# Minibinder design review: a bacterial CBS domain protein

The target was a bacterial CBS domain-containing protein, possibly one domain of a larger chain. Its site combined a largely nonpolar helical surface, edged by acidic residues, with a patch of strands bordered by lysine-rich loops.

Target sequence: MPAKTAKDIMTTKVVTVKPSTSIEDAARLLVRRKISGVPVVDEKDKTKVVGVLTEADLLASPAGAKTVADVMKKRVISVSPDTSVDEIAETLVKKKIKRVPVIDAGKLVGIVSRIDVLRAKYGQ

The starting binder had 63 residues and met the site with two helices and their connecting loop.

Starting sequence: MEDYPPLSPAEFDRLLRRAARISERGRENGGWGDSSDLSDEELRILLVNWLARRAARRRARRA

In silico complex, binder last:
Amino acid sequence: MPAKTAKDIMTTKVVTVKPSTSIEDAARLLVRRKISGVPVVDEKDKTKVVGVLTEADLLASPAGAKTVADVMKKRVISVSPDTSVDEIAETLVKKKIKRVPVIDAGKLVGIVSRIDVLRAKYGQ
Amino acid sequence: MEDYPPLSPAEFDRLLRRAARISERGRENGGWGDSSDLSDEELRILLVNWLARRAARRRARRA
Repeated sequence: MPAKTAKDIMTTKVVTVKPSTSIEDAARLLVRRKISGVPVVDEKDKTKVVGVLTEADLLASPAGAKTVADVMKKRVISVSPDTSVDEIAETLVKKKIKRVPVIDAGKLVGIVSRIDVLRAKYGQ
Repeated sequence: MEDYPPLSPAEFDRLLRRAARISERGRENGGWGDSSDLSDEELRILLVNWLARRAARRRARRA
């Protein structure tokens, strides 16, 4: 049996925001979709990840912050479509993160969450 | 929007400070300052309360 990889378990319809998205609109999106964070993508190229935004980042917003750009993190951990499920699991645990974007040749192609990894390993 | 109980000001402030520490670690650890110290549910409760407080402030400024 071939080992499962990011492309086998990833969500390809990825919820994203733009740097110009208001922090309130981003917060409502996270609440409505019941997700803890999203990739931030370029205003003109929706496949180019320029940052990440989490619930904690929104809650930590400084006074005067208005947009995702004001609060997003620009350093982004990612995996490739060929990264194994075990390696993804190790990355999520080691870095203490719940999800990771899948990037192929510089383009966002999916996202893998802890739940996706658990389903893949334990047959859900 | 999910129905979450309102937090007291003291609870909100305490949990908000924990969320700020989570975000700070994300700056140093590759972007996704996620909820390892607070559950997803706790963060969502905080975020709903945060939205409600911001909406109330906007209404007051408009008056």

All structures and outcomes here were predicted rather than measured, and real binding may differ. Each variant was made from the template, meaning the best design up to that point. Residues belong to the binder unless marked as the target's.

## The two helices and their polar edges

Versus the starting template, E28D/L43V was predicted to be the weaker binder. The E28 backbone had hydrogen-bonded to target R75, and L43 had rested against target E55. Both side chains became shorter, but the variant could not be placed reliably, leaving the cause unresolved.

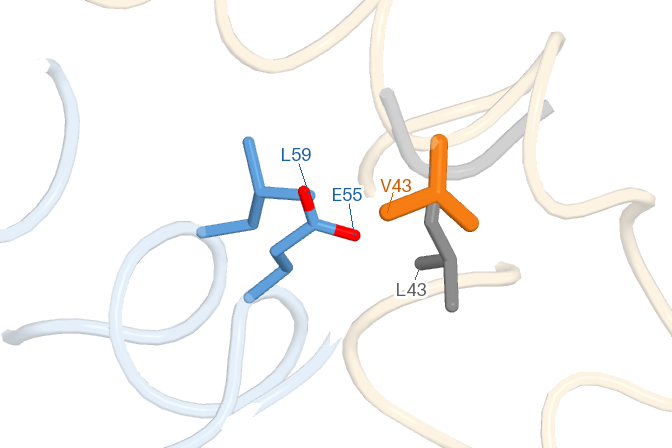
L43V near target E55 and L59, with the old side chain gray, the new one orange and target residues blue. Only one of the repeated predictions is pictured each time, with dashes for its possible hydrogen bonds; the text follows the consensus of the predictions, so the two can differ.

Swapped into the template, N29D/R54Q impaired predicted binding. N29 had grazed target R75, I77 and K95, while R54 had formed a salt bridge with target E24. Glutamine cannot keep that charge pairing, but without a dependable pose neither substitution could be singled out.

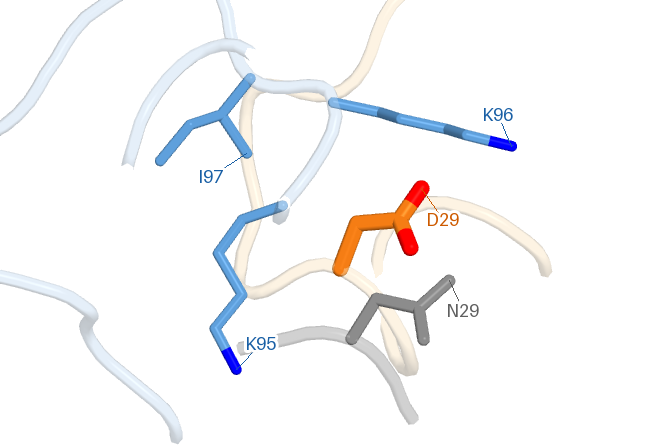
N29D beside target K95, K96 and I97.

Per the model, R44A/L47A probably impaired recognition of the target. R44 had paired with target E55 and hydrogen-bonded to the backbone of target K34. L47 had sat among target A27, L30, V31, E55, L58 and L59. No clear pose emerged, plausibly because the alanines removed both a charged anchor and substantial hydrophobic packing.

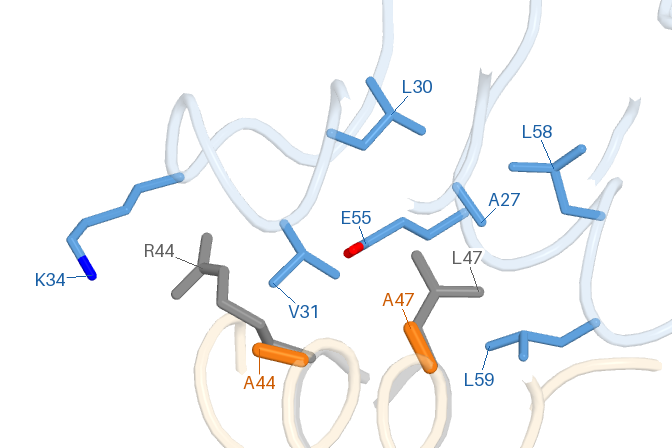
R44A and L47A among target A27, L30, V31, K34, E55, L58 and L59.

R27Q/L46A produced tighter predicted binding and became the template. In the first helix, R27 had only brushed target K73, whereas Q27 packed against it. In the second, A46 kept leucine's contact with target L59. A19 and L43 also reached target A56, and W32 gained a backbone hydrogen bond with target K98. Less positive charge near a lysine, or less bulk at position 46, may have allowed closer seating.

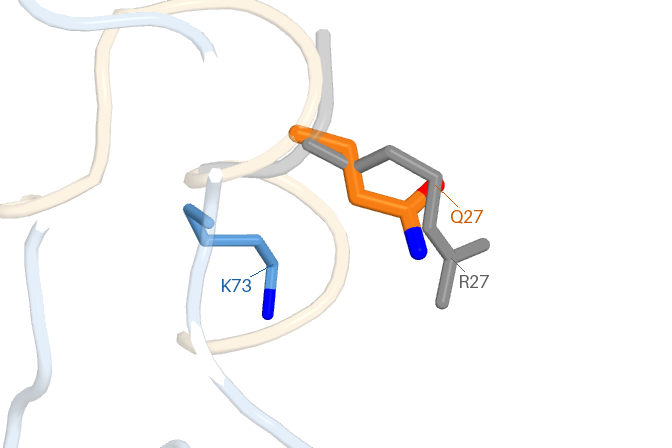
R27Q next to target K73.

Against this new template, R54S was expected to be the weaker binder. Serine scarcely reached target E24, and the salt bridge disappeared. Although D40 and W50 gained some packing, the distant loop lost its backbone bonds to target K96 and K98 and its salt bridge to target R114. A long side chain at position 54 may have helped to steady the whole binder.

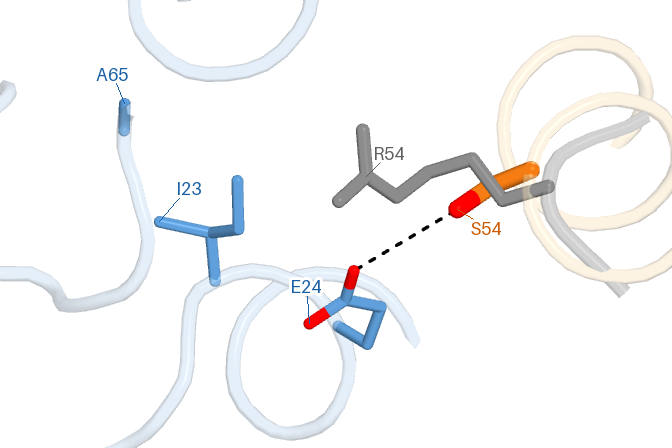
R54S with target I23, E24 and A65.

Introducing G26Q/W50Y severely impaired modelled binding. G26 had lain just within reach of target K73, and W50 had covered target I23, A27 and L59. Glutamine added bulk where there had been no side chain, while tyrosine offered a smaller ring and a hydroxyl to a nonpolar patch. Either could have hurt, but the complex was too uncertain to tell.

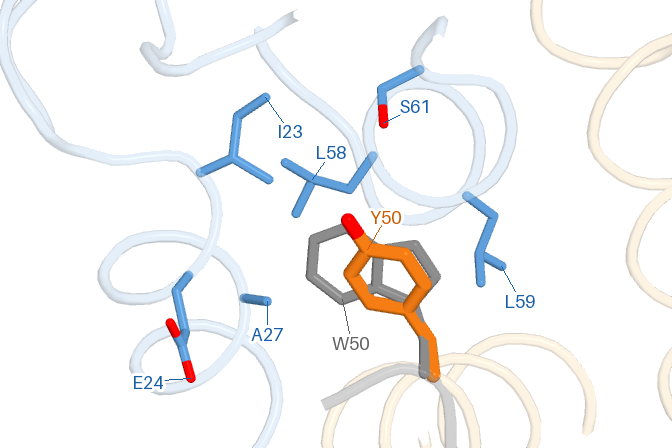
W50Y facing target I23, A27, L58 and L59.

## The loops

Per the model, G33P probably enhanced recognition, and it was carried forward. Like glycine, proline only skimmed target K96, I97 and K98, and S23 lost its backbone hydrogen bond to target K73, so contacts did not explain the gain. Proline restricts backbone motion and may have held the neighbouring W32 and D34 in a shape suited to binding.

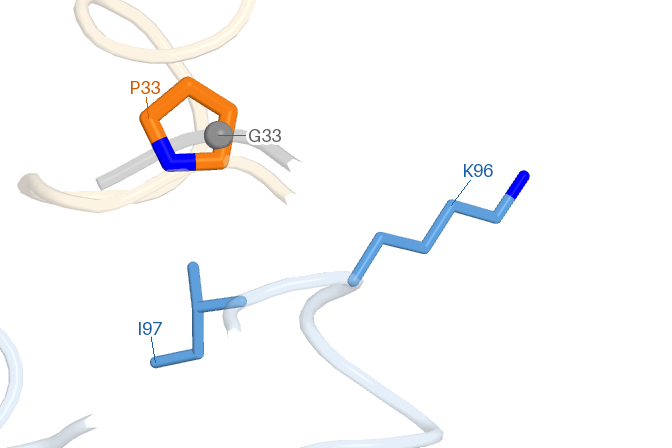
G33P alongside target K96 and I97.

E2A/L38A gave tighter computed binding, and both substitutions joined the template. Neither loop position touched the target consistently, before or after. Elsewhere, S23 regained its backbone bond to target K73, L43 shifted from target A56 to L59, and D40 approached the like-charged target E55. Any benefit was presumably indirect, and these mixed changes did not identify its source.

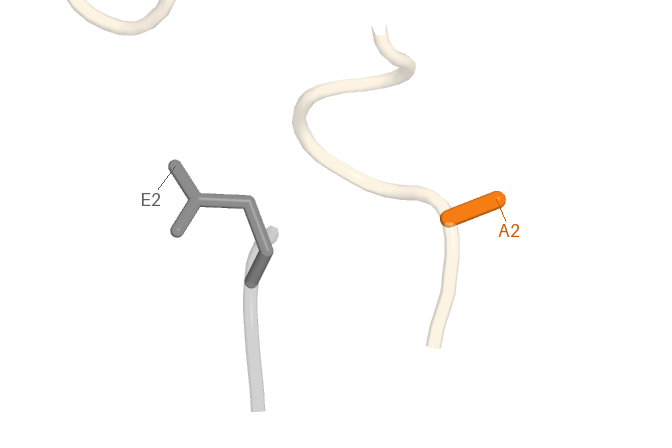
E2A, with the old binder laid onto the new pose and no target residue near enough to draw.

## Contacts around target E55 to L59

Compared with the template, G26R/R44K was predicted to be a far weaker binder. R26 gained a salt bridge with target D57, and K44 retained the one with target E55 while hydrogen-bonding to the target backbone at L30 and I35. S23 lost its backbone bond to target K73, but the contacts hardly accounted for so large a drop. An extra salt bridge did not guarantee a better prediction.

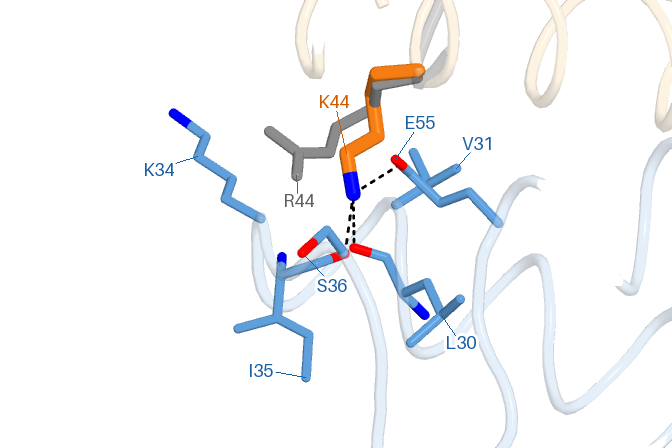
R44K amid target L30, V31, K34, I35 and E55.

Placed in the template, A19I/G31V sharply reduced predicted binding. A19 had fitted against target A56 and L59, and the loop residue G31 had lightly touched target V52, T54 and R75. No trustworthy pose remained. The branched replacements may have crowded the interface, or valine may have resisted a backbone shape open to glycine.

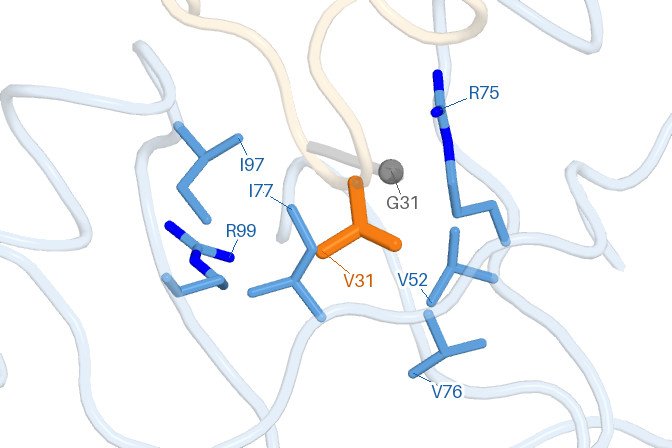
G31V near target V52, R75, I77 and I97.

The model indicated that A19F/L43F greatly impaired recognition. A19 and L43 had converged on target L59 from different helices, also touching target A56 and E55 respectively. Two aromatic rings probably overfilled that space, although the variant's placement was too doubtful to confirm it.

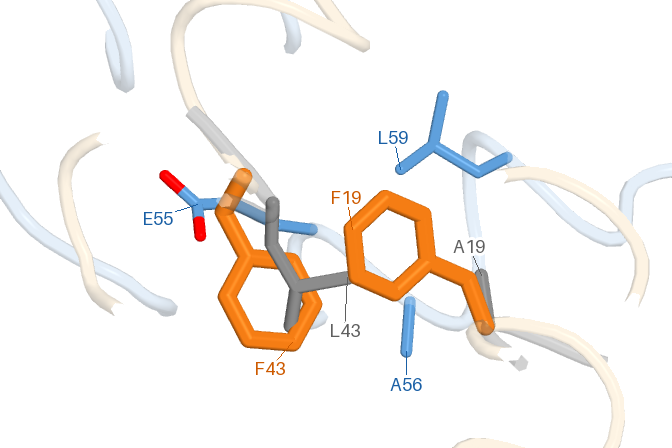
A19F and L43F around target E55, A56 and L59.

## The patch around target I23 and E24

What G26A/W50L produced was weaker predicted binding. A26 gained packing against target K73, but L50 reached only target L59, giving up tryptophan's contacts with target I23 and A27. L43 and L47 also lost touch with target E55 and L30 respectively. Reduced hydrophobic coverage was a plausible cause, though G26A could have contributed.

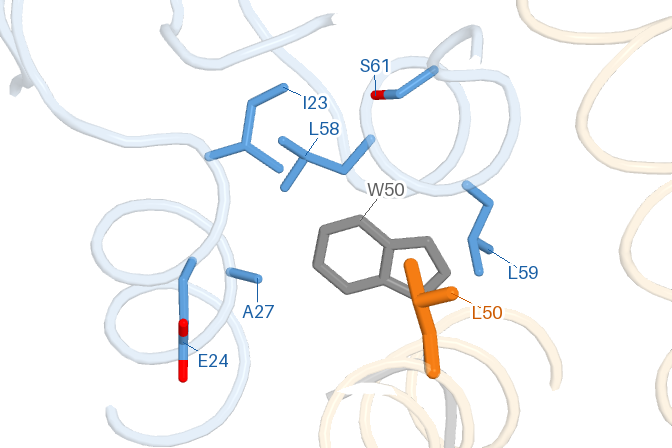
W50L opposite target I23, A27 and L59.

Versus the template, I22T/R54Y was predicted to be the weaker binder. T22 still met target A56, but with a smaller, more polar side chain. Y54 lay against target I23 and E24 without a salt bridge, and S23 lost its backbone bond to target K73. The added aromatic contact apparently did not offset the combined losses.

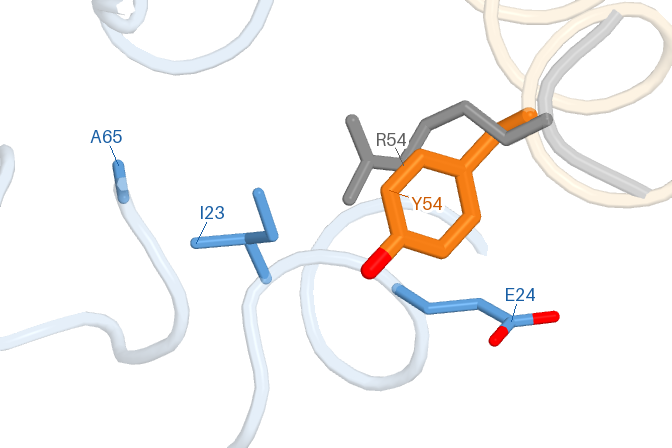
R54Y beside target I23, E24 and A65.

Swapping in N29D/R54D greatly impaired expected binding. D29 lost asparagine's packing against target K95, despite now carrying a complementary charge. D54 put a negative charge beside target E24, where arginine had formed a salt bridge. Repulsion there likely contributed, although its effect was not isolated.

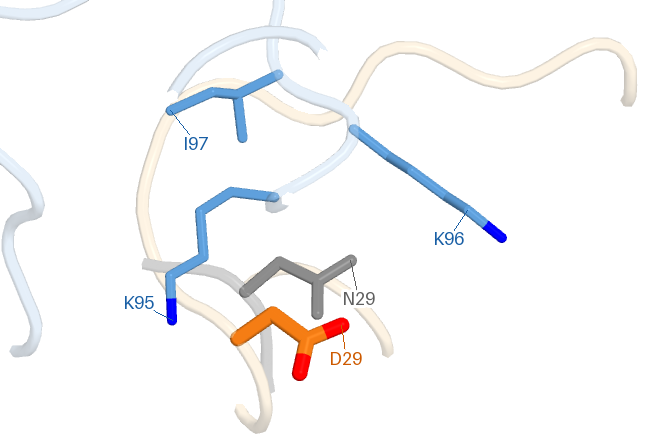
N29D with target K95, K96 and I97.

Per the model, Q27R/R54Q probably left recognition about intact, and the template was kept. R27 packed against target K73 as glutamine had. Q54 still touched target E24, which W50 now also reached. The salt bridge thus seemed dispensable given a long polar replacement, unless the two substitutions offset each other. The result also cautioned against crediting the earlier R27Q/L46A gain to glutamine alone.

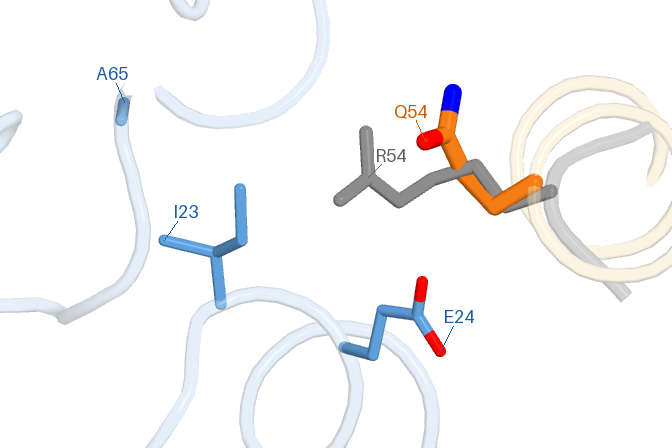
R54Q near target I23, E24 and A65.

## The connecting loop and second helix

P33L/L51P produced much weaker predicted binding. P33 had skirted target K96, I97 and K98, while L51 had lain against target E24, A27 and R28. The variant found no convincing pose. Proline lacks the backbone hydrogen-bond donor a helix needs, so it may have distorted the second helix while P33L loosened the loop.

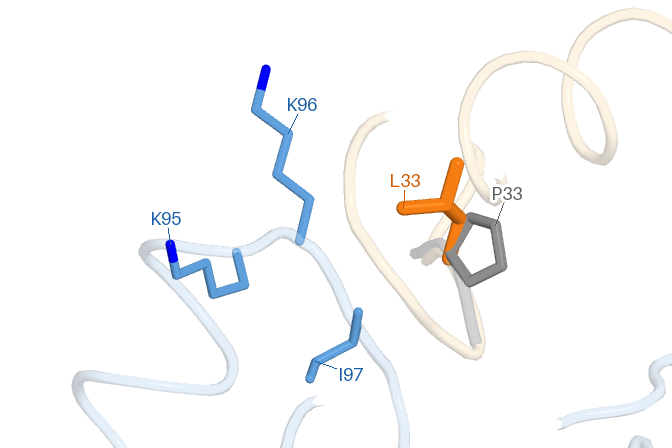
P33L next to target K95, K96 and I97.

Relative to the template, D34E/R44Y was expected to be a far poorer binder. E34 preserved the backbone bond to target K96 and the salt bridge with target R114. Y44 hydrogen-bonded to the backbone of target V31 but lost arginine's contacts with target I35 and E55, including the salt bridge. Those losses made position 44 the likelier cause, without clearing D34E.

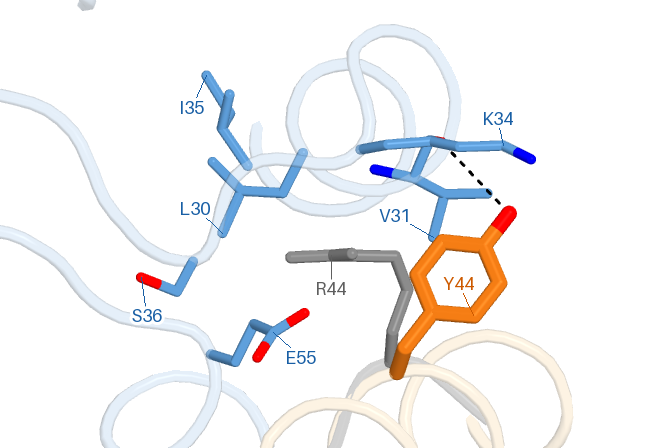
R44Y among target V31, K34, I35 and E55.

## The interface as a whole

The best design carried E2A/R27Q/G33P/L38A/L46A. It was predicted to bind far better than the start, with a confidently modelled interface.

Final sequence: MADYPPLSPAEFDRLLRRAARISERGQENGGWPDSSDASDEELRIALVNWLARRAARRRARRA

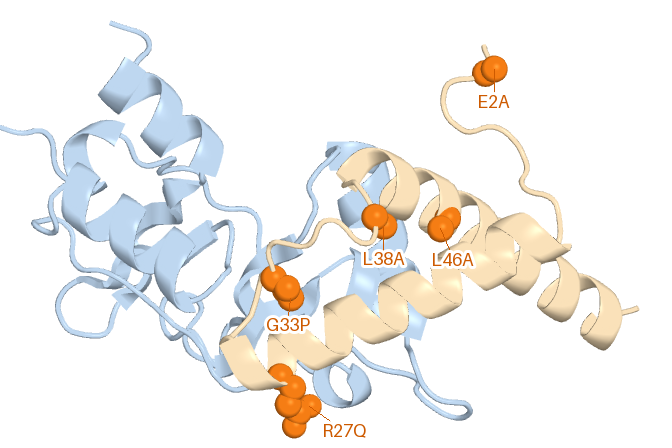
The final complex, with the target pale blue, the binder pale orange and side chains that differ from the start as orange spheres.

The predictions favored hydrophobic coverage of the target's helices: leucines at 43, 47 and 51 and a broad tryptophan at 50, with small alanines at 19 and 46 beside target L59. At the edges, they favored arginine at 44 against target E55 and a long polar residue at 54, arginine or possibly glutamine, against target E24.

In the loop, the preferred design set W32 against target V38, P39, V52, R99 and P101, followed by proline at 33 and an aspartate at 34 paired with target R114. Only G33P was isolated as a predicted gain. W32 was never varied, nor were S23 and D40, which made polar contacts with the target.

Changes to avoid, mostly inferred from paired substitutions, included added bulk at 19, 26, 31 or 43, smaller residues at 47 or 50, replacement of R44, aspartate at 29 or 54, serine at 54, and proline within the second helix.